# Antibody Fv variants against toxin CcdB

Target, toxin CcdB from Enterobacterales: MSQFAVYKNRDRASAKRFPYLLDVQHDFLSSLATRMVIPLGLKTTSSLAEQERLILSFKIEEHEVLLMTPQMAGVTLSQLGEQVDDLGYCRDDIVGAMDFLLFGY

Starting Fv, numbered sequentially along each chain: VH: QVELVQSGAEVKKPGESLKISCKGSGYTSPVDFAGWVRQAPGKGLEWMGEILISDGGTEYSPSFQGQVTISADKSISTAYLQWSSLKASDTAMYYCARTGEDNSAFEYWGQGTLVTVSS VL: DIALTQPASVSGSPGQSITISCTGTSSDPRFMNYVSWYQQHPGKAPKLMIYEVNKRPSGVSNRFSGSKSGNTASLTISGLQAEDEADYYCSSYASNTPYEVFGGGTKLTVL

Predicted structure:
């Protein structure tokens, strides 16, 4: 597990809404029983629209997805499936979205 | 149109191994959970477990953990249910099911595979 | 030890409404948020009639409706018809225990 890794979502209850999970927890904190994630929803079926600074878009496994920043959550390690991507190159944009959500700037 | 086609009926003796299959077609969602459901003669439905076909991750009912193996071949959209040593009590109908295109319930069902285990 | 309890049988006459109950043993009310209902005719695979308490899949008659109150979910069939005679199973998927539970089933007889 590493910060900004993208995993398949193994939770059947939520996986249709959120096929992927973006790990945003710092690697220093990897001993915790949970990971803080931002779900990635399919752009075609998500309840949110793309929004500058807050709801970002990415391509994962040939699917356009949205960073569902307002639905950030802690998940158990068993919910994290196969790693399929890494968004470390987008770190500043992702951190900016979290800062905007939490602090408004 | 989603279709699930299961392998044919099996007649086996106790102690024999068995692997049954469920091939899906027409499914368009990138999220493909397949479940196995047992129905003993004259009895109700029992969820045995499930697999996310795309990554091979499995979950089992506590009642079936260690009793069977669920696997998949994502290249042919097929899920499998396997016993290493069958018992007479494994005699049942076995259904595969897949989640709906936009919901988490088992919307699509195979025709069932009857497994008969007798000496 | 999570279980779903259904009555063994219910009956009704053509044109009537009937209700089948499904009661969970879990103290967590969120367990009943993902209740599904399945219809099974003899010798056939189950058919999904209701998911997420009250949603109908495409192709299911609006005579079938679902609801819940507390730990009890209900399937209501209005305008009862002879072809509604079948076994009905509720199921639920607990969000904190990633496995599904089926109820024992209810045999609906149409008189």
């Amino acid at each position: 597990m590493s910060q900004f890794a993208v995993y398949k979502n193994r939770d059947r209850a939520s996986a249709k809404r959120f096929p992927y999970l973006l790990d945003v927890q710092h690697d220093f904190l990897s001993s915790l029983a949970t990971r803080m994630v931002i779900p990635l929803g399919l752009k075609t079926t998500s309840s949110l629209a793309e929004q500058e600074r807050l709801i970002l878009s990415f391509k994962i496994e040939e699917h356009e997805v949205l960073l569902m920043t307002p639905q950030m959550a802690g998940v158990t390690l068993s919910q994290l499936g196969e790693q399929v991507d890494d968004l470390g190159y987008c770190r500043d944009d992702i951190v900016g979205a979290m800062d905007f959500l939490l602090f408004g700037y | 149109q989603v279709e699930l086609v299961q392998s044919g009926a099996e007649v086996k003796k106790p102690g024999e191994s068995l692997k049954i299959s469920c091939k899906g077609s027409g499914y368009t969602s990138p999220v493909d959970f397949a479940g196995w459901v047992r129905q003993a003669p004259g009895k109700g439905l029992e969820w045995m477990g499930e697999i996310l076909i795309s990554d091979g991750g499995t979950e089992y009912s506590p009642s079936f953990q260690g009793q069977v193996t669920i696997s998949a071949d994502k290249s042919i959209s097929t899920a499998y249910l396997q016993w290493s040593s069958l018992k007479a009590s494994d005699t049942a109908m076995y259904y595969c099911a897949r989640t709906g295109e936009d919901n988490s319930a088992f919307e699509y069902w195979g025709q069932g595979t009857l497994v008969t285990v007798s000496s | 030890d999570i279980a779903l309890t259904q009555p063994a049988s219910v009956s009704g006459s053509p044109g009537q409404s009937i209700t089948i109950s499904c009661t969970g043993t879990s103290s967590d009310p969120r367990f009943m948020n993902y209740v599904s209902w399945y219809q099974q005719h003899p010798g056939k695979a189950p058919k999904l009639m209701i998911y997420e308490v009250n949603k109908r899949p495409s192709g299911v008659s609006n005579r079938f409706s679902g609801s819940k109150s507390g730990n009890t979910a209900s399937l209501t069939i209005s305008g009862l018809q002879a072809e509604d005679e079948a076994d009905y199973y509720c199921s639920s998927y607990a969000s904190n225990t990633p496995y599904e539970v089926f109820g024992g089933g209810t045999k609906l007889t149409v008189l």

All structures and outcomes were computed predictions, and none was measured in an assay.

## 1. Heavy F33E

Heavy F33, in CDR-H1, lay against target R10, R12 and A15. Its replacement with glutamate seemed to hurt predicted binding severely. The mutant could not be placed reliably on CcdB. Despite the nearby arginines, a negative charge was apparently no substitute for the aromatic ring.

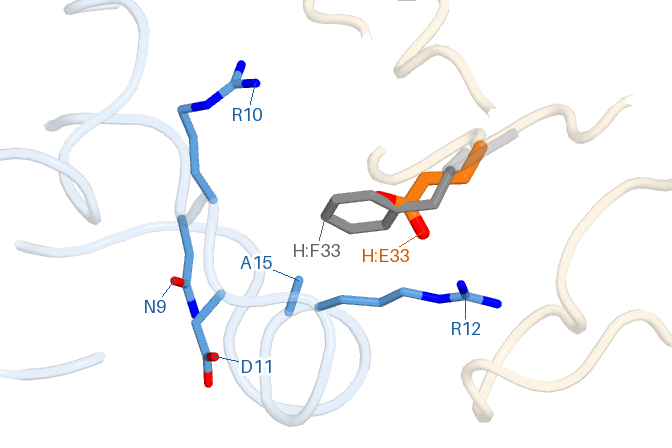
Heavy F33E, with the old side chain in gray, the new one in orange, and target residues including R10, R12 and A15 in blue. The close-ups each come from a single predicted structure, whose polar contacts are dashed; a bond that most other predictions lack is treated as absent in the text.

## 2. Heavy G57S

Heavy G57, in CDR-H2, only grazed target R10. Serine appeared strongly detrimental to modelled binding. No dependable complex emerged, so contacts could not explain the loss, but the loop may have needed glycine's small size or backbone freedom.

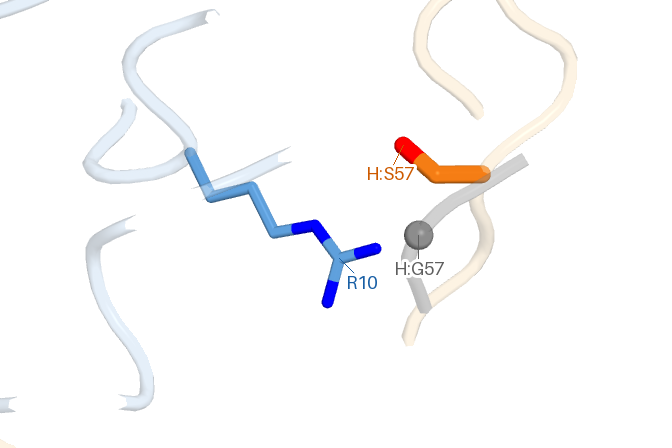
Heavy G57S with target R10.

## 3. Heavy V31W

Heavy V31, in CDR-H1, touched target A15, K16 and P19, and its backbone hydrogen-bonded to K16. V31W was flagged as possibly neutral for predicted affinity, and the parent was kept. Tryptophan extended to target Y20, L42 and H63 but gave up A15 and the hydrogen bond, so gains and losses may have cancelled.

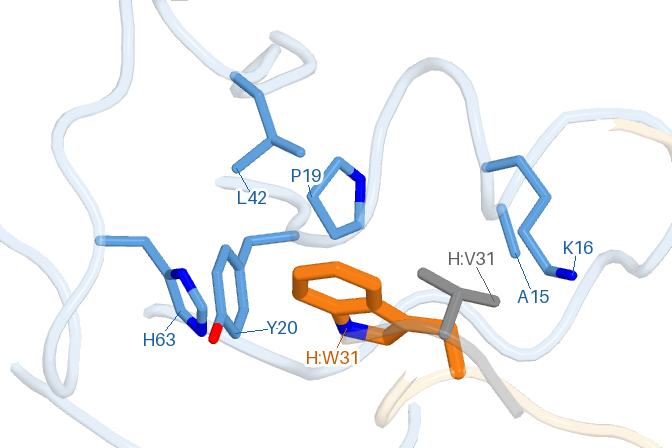
Heavy V31W with target A15, K16, P19, Y20, L42 and H63.

## 4. Light P98L

Light P98, in CDR-L3, had no lasting contact with the target. Leucine seemed to help predicted binding greatly, and this mutant became the parent.

Light L98 rested against target D11 and S78. New hydrogen bonds joined light Y93 to the target R12 backbone and light S95 to target D11, while heavy L52 lost its packing with target R10. A longer side chain, or release from proline's constraint, probably let CDR-L3 settle against CcdB.

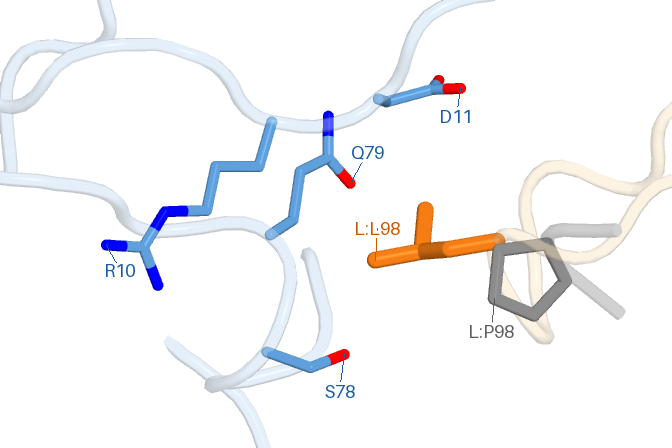
Light P98L with target R10, D11, S78 and Q79.

## 5. Heavy G57F

Heavy G57 still made only glancing contact with target R10. Phenylalanine appeared highly detrimental to computed binding, even though its ring packed against R10. Since serine had also fared badly, a need for glycine in this loop was the simplest inference.

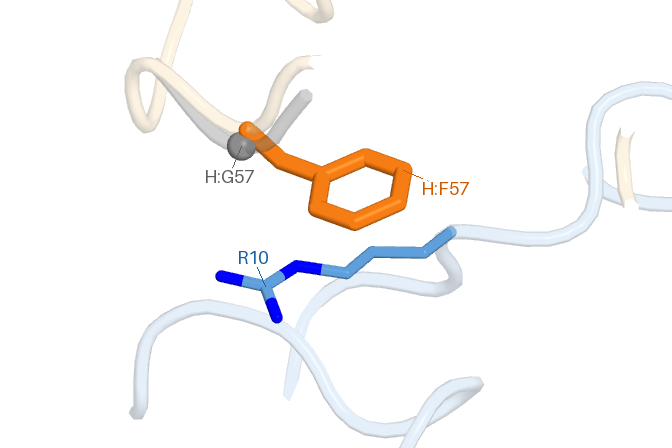
Heavy G57F with target R10.

## 6. Heavy F33Y

Tyrosine added a hydroxyl to heavy F33, the ring contacting target R10, R12 and A15. The prediction flagged a possible affinity loss, and the parent stood.

Heavy Y33 kept R12 and hydrogen-bonded to the R10 backbone, but no longer packed against R10 or A15. Target R10 switched its salt bridge from heavy D55 to heavy E59, and D55 lay near the like-charged target E82. The hydroxyl may thus have disturbed a favorable arrangement around R10.

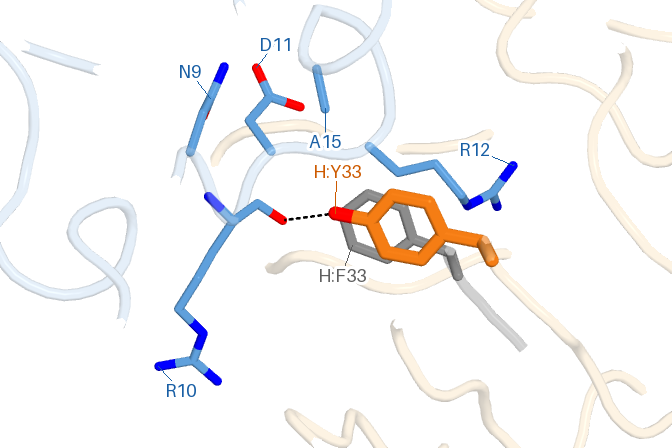
Heavy F33Y with target R10, R12 and A15.

## 7. Heavy S104R

Heavy S104, in CDR-H3, touched target R12 and A13 and made a backbone hydrogen bond to R12. Arginine seemed to hurt modelled binding badly. The mutant's position on CcdB was uncertain, but a long, positive side chain would plausibly crowd and repel R12.

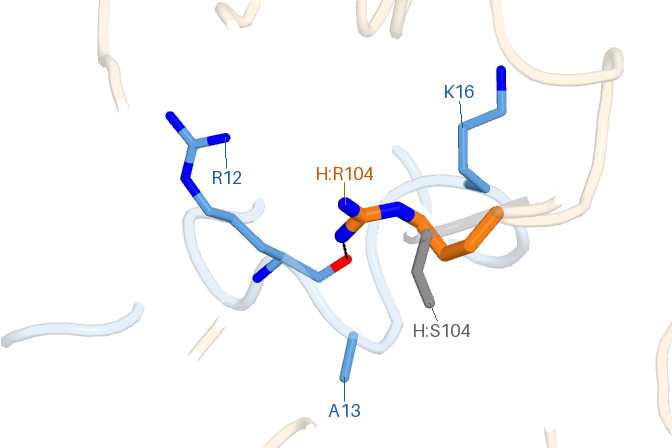
Heavy S104R with target R12, A13 and K16.

## 8. Heavy D55N and light Y93K

Heavy D55, in CDR-H2, formed a salt bridge with target R10, touched K8 and E82, and hydrogen-bonded to the E82 backbone. Light Y93, in CDR-L3, lay against target R12 and A13 and hydrogen-bonded to the R12 backbone. Together, D55N and Y93K appeared very detrimental to predicted binding.

No reliable complex was obtained. Removing an acid and adding a base probably suited this basic surface poorly, though neither replacement could be blamed individually.

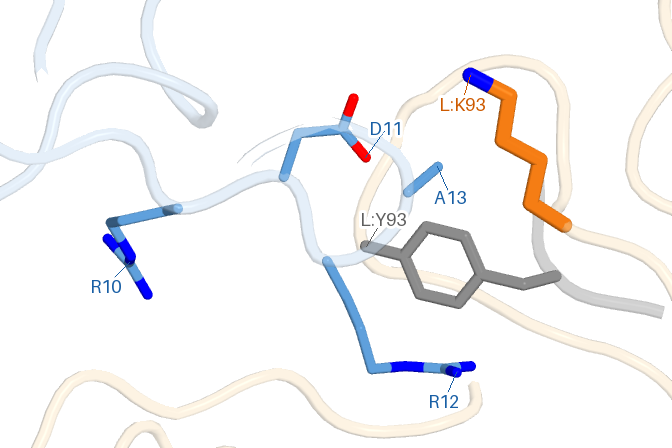
Light Y93K with target R10, D11, R12 and A13.

## 9. Heavy S54Y

Heavy S54, in CDR-H2, packed against target K8 and hydrogen-bonded to it. S54Y was flagged for a possible loss of computed affinity. Tyrosine held K8 only through a backbone hydrogen bond, and heavy D55 sat close to the like-charged target E82. Serine's short reach likely placed its hydroxyl better for the lysine.

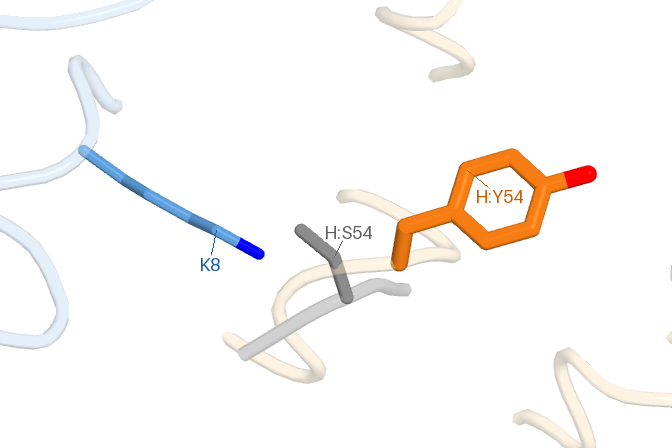
Heavy S54Y with target K8.

## 10. Heavy P30F

Heavy P30, in CDR-H1, touched only target H63 in the parent. Phenylalanine seemed to help predicted binding and was carried forward. Its ring spread across target P19, Y20, L42 and H63, while heavy S54 stopped packing against target K8. Covering this largely nonpolar patch was the likely benefit.

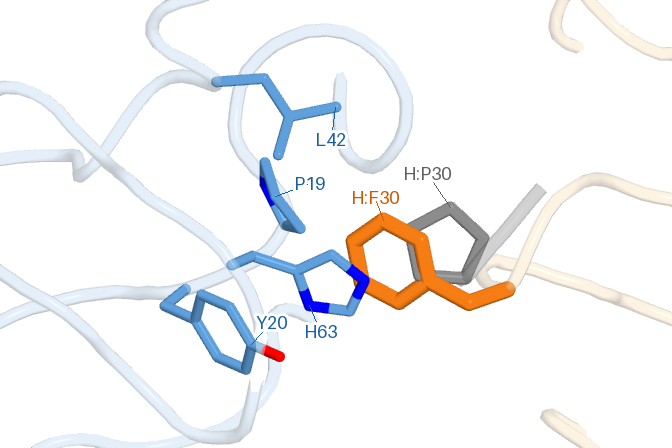
Heavy P30F with target P19, Y20, L42 and H63.

## 11. Heavy F33L and light S95E

Heavy F33 contacted target R10, R12 and A15, and light S95, in CDR-L3, hydrogen-bonded to target D11. The paired replacements appeared severely detrimental to modelled binding.

Leucine retained only R12, and glutamate brought negative charge beside the acidic D11. Backbone hydrogen bonds from heavy S54 to target K8 and heavy N103 to target K16 disappeared, as did packing between heavy S104 and target A13. Reduced packing, repulsion or both could have been responsible.

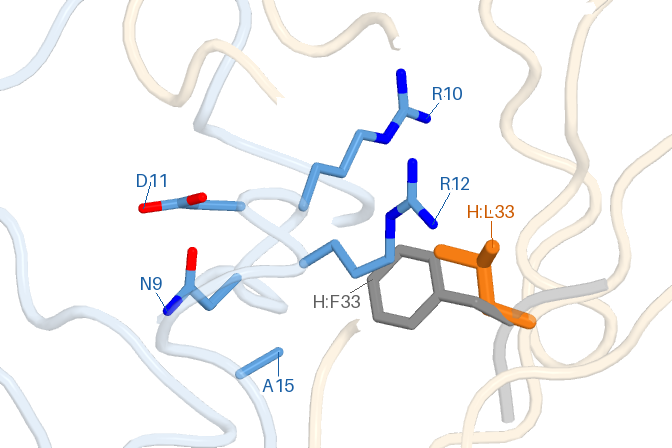
Heavy F33L with target R10, R12 and A15.

## 12. Heavy A34V

Heavy A34, in CDR-H1, made no consistent target contact. The prediction flagged A34V as possibly leaving affinity unchanged, and it was not adopted. Valine did not engage CcdB either, which probably explained the indifference.

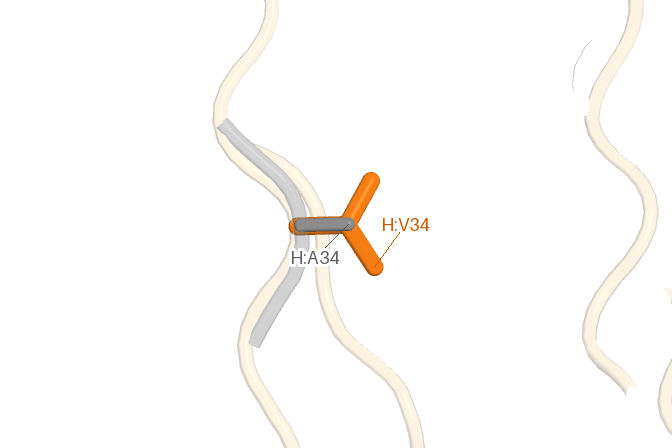
Close-up of heavy A34V.

## 13. Heavy L52Y and heavy S104G

Heavy L52, in CDR-H2, merely brushed target K8, N9 and R10, while heavy S104 contacted target R12 and A13. Together, L52Y and S104G seemed to help computed binding, and the double mutant became the parent.

Tyrosine lay against K8 and R10. Glycine gave up serine's packing but kept the backbone hydrogen bond to R12, and heavy S54 lost its backbone bond to target K8. An aromatic ring can cradle long basic side chains, and glycine may have eased the fit around R12, but neither effect was isolated.

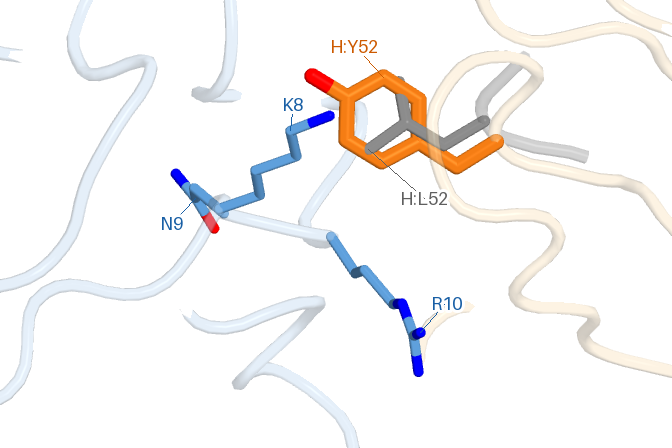
Heavy L52Y with target K8, N9 and R10.

## 14. Heavy D102E

Heavy D102, in CDR-H3, had marginal contact with target K16. D102E appeared inconsequential for predicted binding, and the parent was retained. Glutamate was just as peripheral, suggesting that the extra length brought no useful charge pairing.

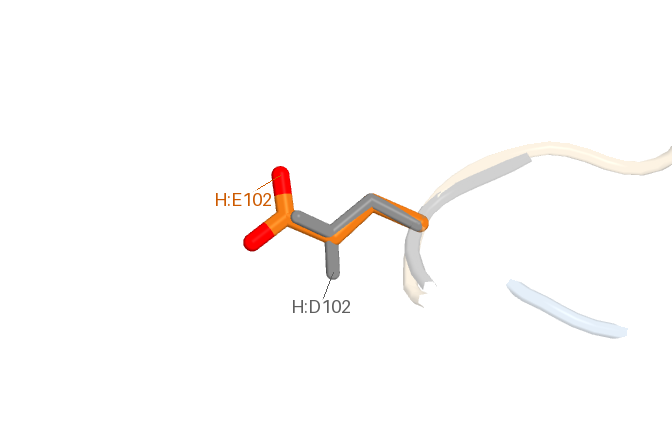
Close-up of heavy D102E.

## 15. Heavy E50Q

Heavy E50, in CDR-H2, lay against target R12 in a salt bridge. E50Q was flagged as possibly neutral for modelled affinity and was not kept. Glutamine hydrogen-bonded to R12, and light Y93 gained a hydrogen bond to target D11. A neutral polar partner may have sufficed because light E100 still paired with R12.

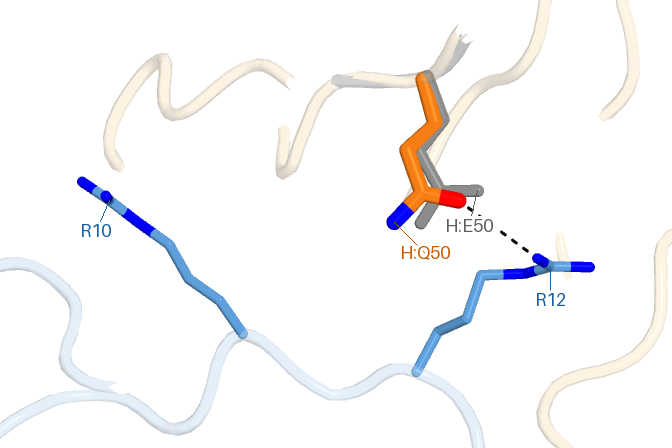
Heavy E50Q with target R10 and R12.

## 16. Light N96S

Light N96, in CDR-L3, scarcely reached target T76. Serine seemed not to matter for predicted binding, so the parent remained. The shorter residue had no persistent target contact, implying that the original one had contributed little.

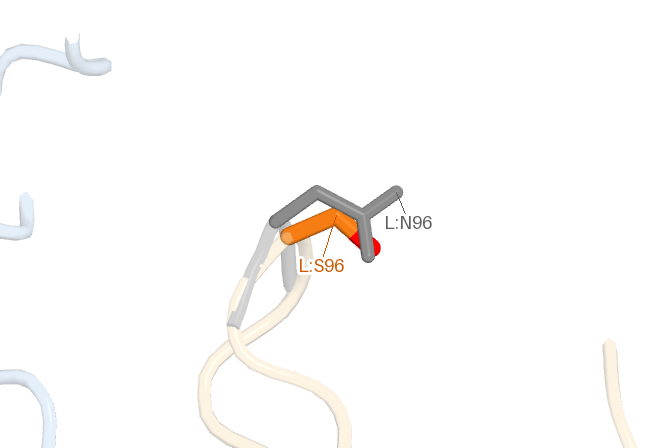
Close-up of light N96S.

## 17. Light L98Q

Light L98 rested against target D11 and S78. L98Q appeared inconsequential for computed binding, and leucine stayed. Glutamine hydrogen-bonded to S78, and further bonds linked light Y93 to target D11 and the light N96 backbone to target T76. Polar contacts apparently compensated for the lost packing, so the earlier gain over proline probably did not depend on hydrophobicity.

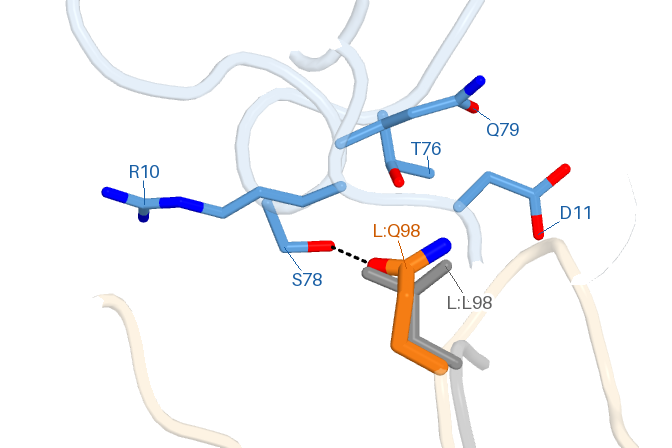
Light L98Q with target D11, T76 and S78.

## Final design and target preferences

The best design carried light P98L with heavy P30F, L52Y and S104G. It was predicted to bind far better than the starting Fv, and its interface was modelled with confidence.

Final Fv: VH: QVELVQSGAEVKKPGESLKISCKGSGYTSFVDFAGWVRQAPGKGLEWMGEIYISDGGTEYSPSFQGQVTISADKSISTAYLQWSSLKASDTAMYYCARTGEDNGAFEYWGQGTLVTVSS VL: DIALTQPASVSGSPGQSITISCTGTSSDPRFMNYVSWYQQHPGKAPKLMIYEVNKRPSGVSNRFSGSKSGNTASLTISGLQAEDEADYYCSSYASNTLYEVFGGGTKLTVL

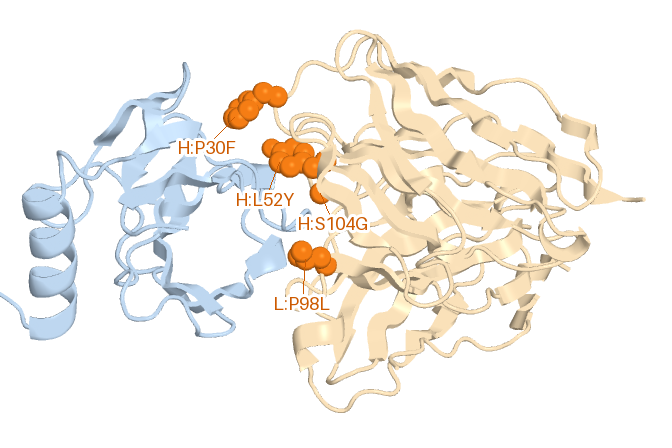
The final complex, with CcdB in pale blue, the Fv in pale orange and side chains that differ from the start as orange spheres.

The modelled interface centered on a basic stretch of CcdB from K8 to K16. Target R12 was enclosed by the rings of heavy F33, heavy F106 and light Y93, and formed salt bridges with heavy E50 and light E100. Heavy Y52, S54 and D55 held target K8 and R10, while heavy Y27 and CDR-H3 hydrogen-bonded to target K16.

The predictions favored aromatic packing supported by acidic or polar partners: phenylalanine at heavy 33, another at heavy 30 for the patch around target Y20 and L42, and tyrosine at heavy 52 combined with glycine at heavy 104. They also favored keeping heavy S54 and G57 small. Leucine or glutamine served near target S78 at light 98, and heavy 50 accepted glutamate or glutamine.

The predictions argued against replacing heavy F33 or G57, even modestly, and against tyrosine at heavy 54 or arginine at heavy 104. On the weaker evidence of double mutants, they favored retaining heavy D55 and light Y93, and avoiding an acid at light 95, opposite target D11.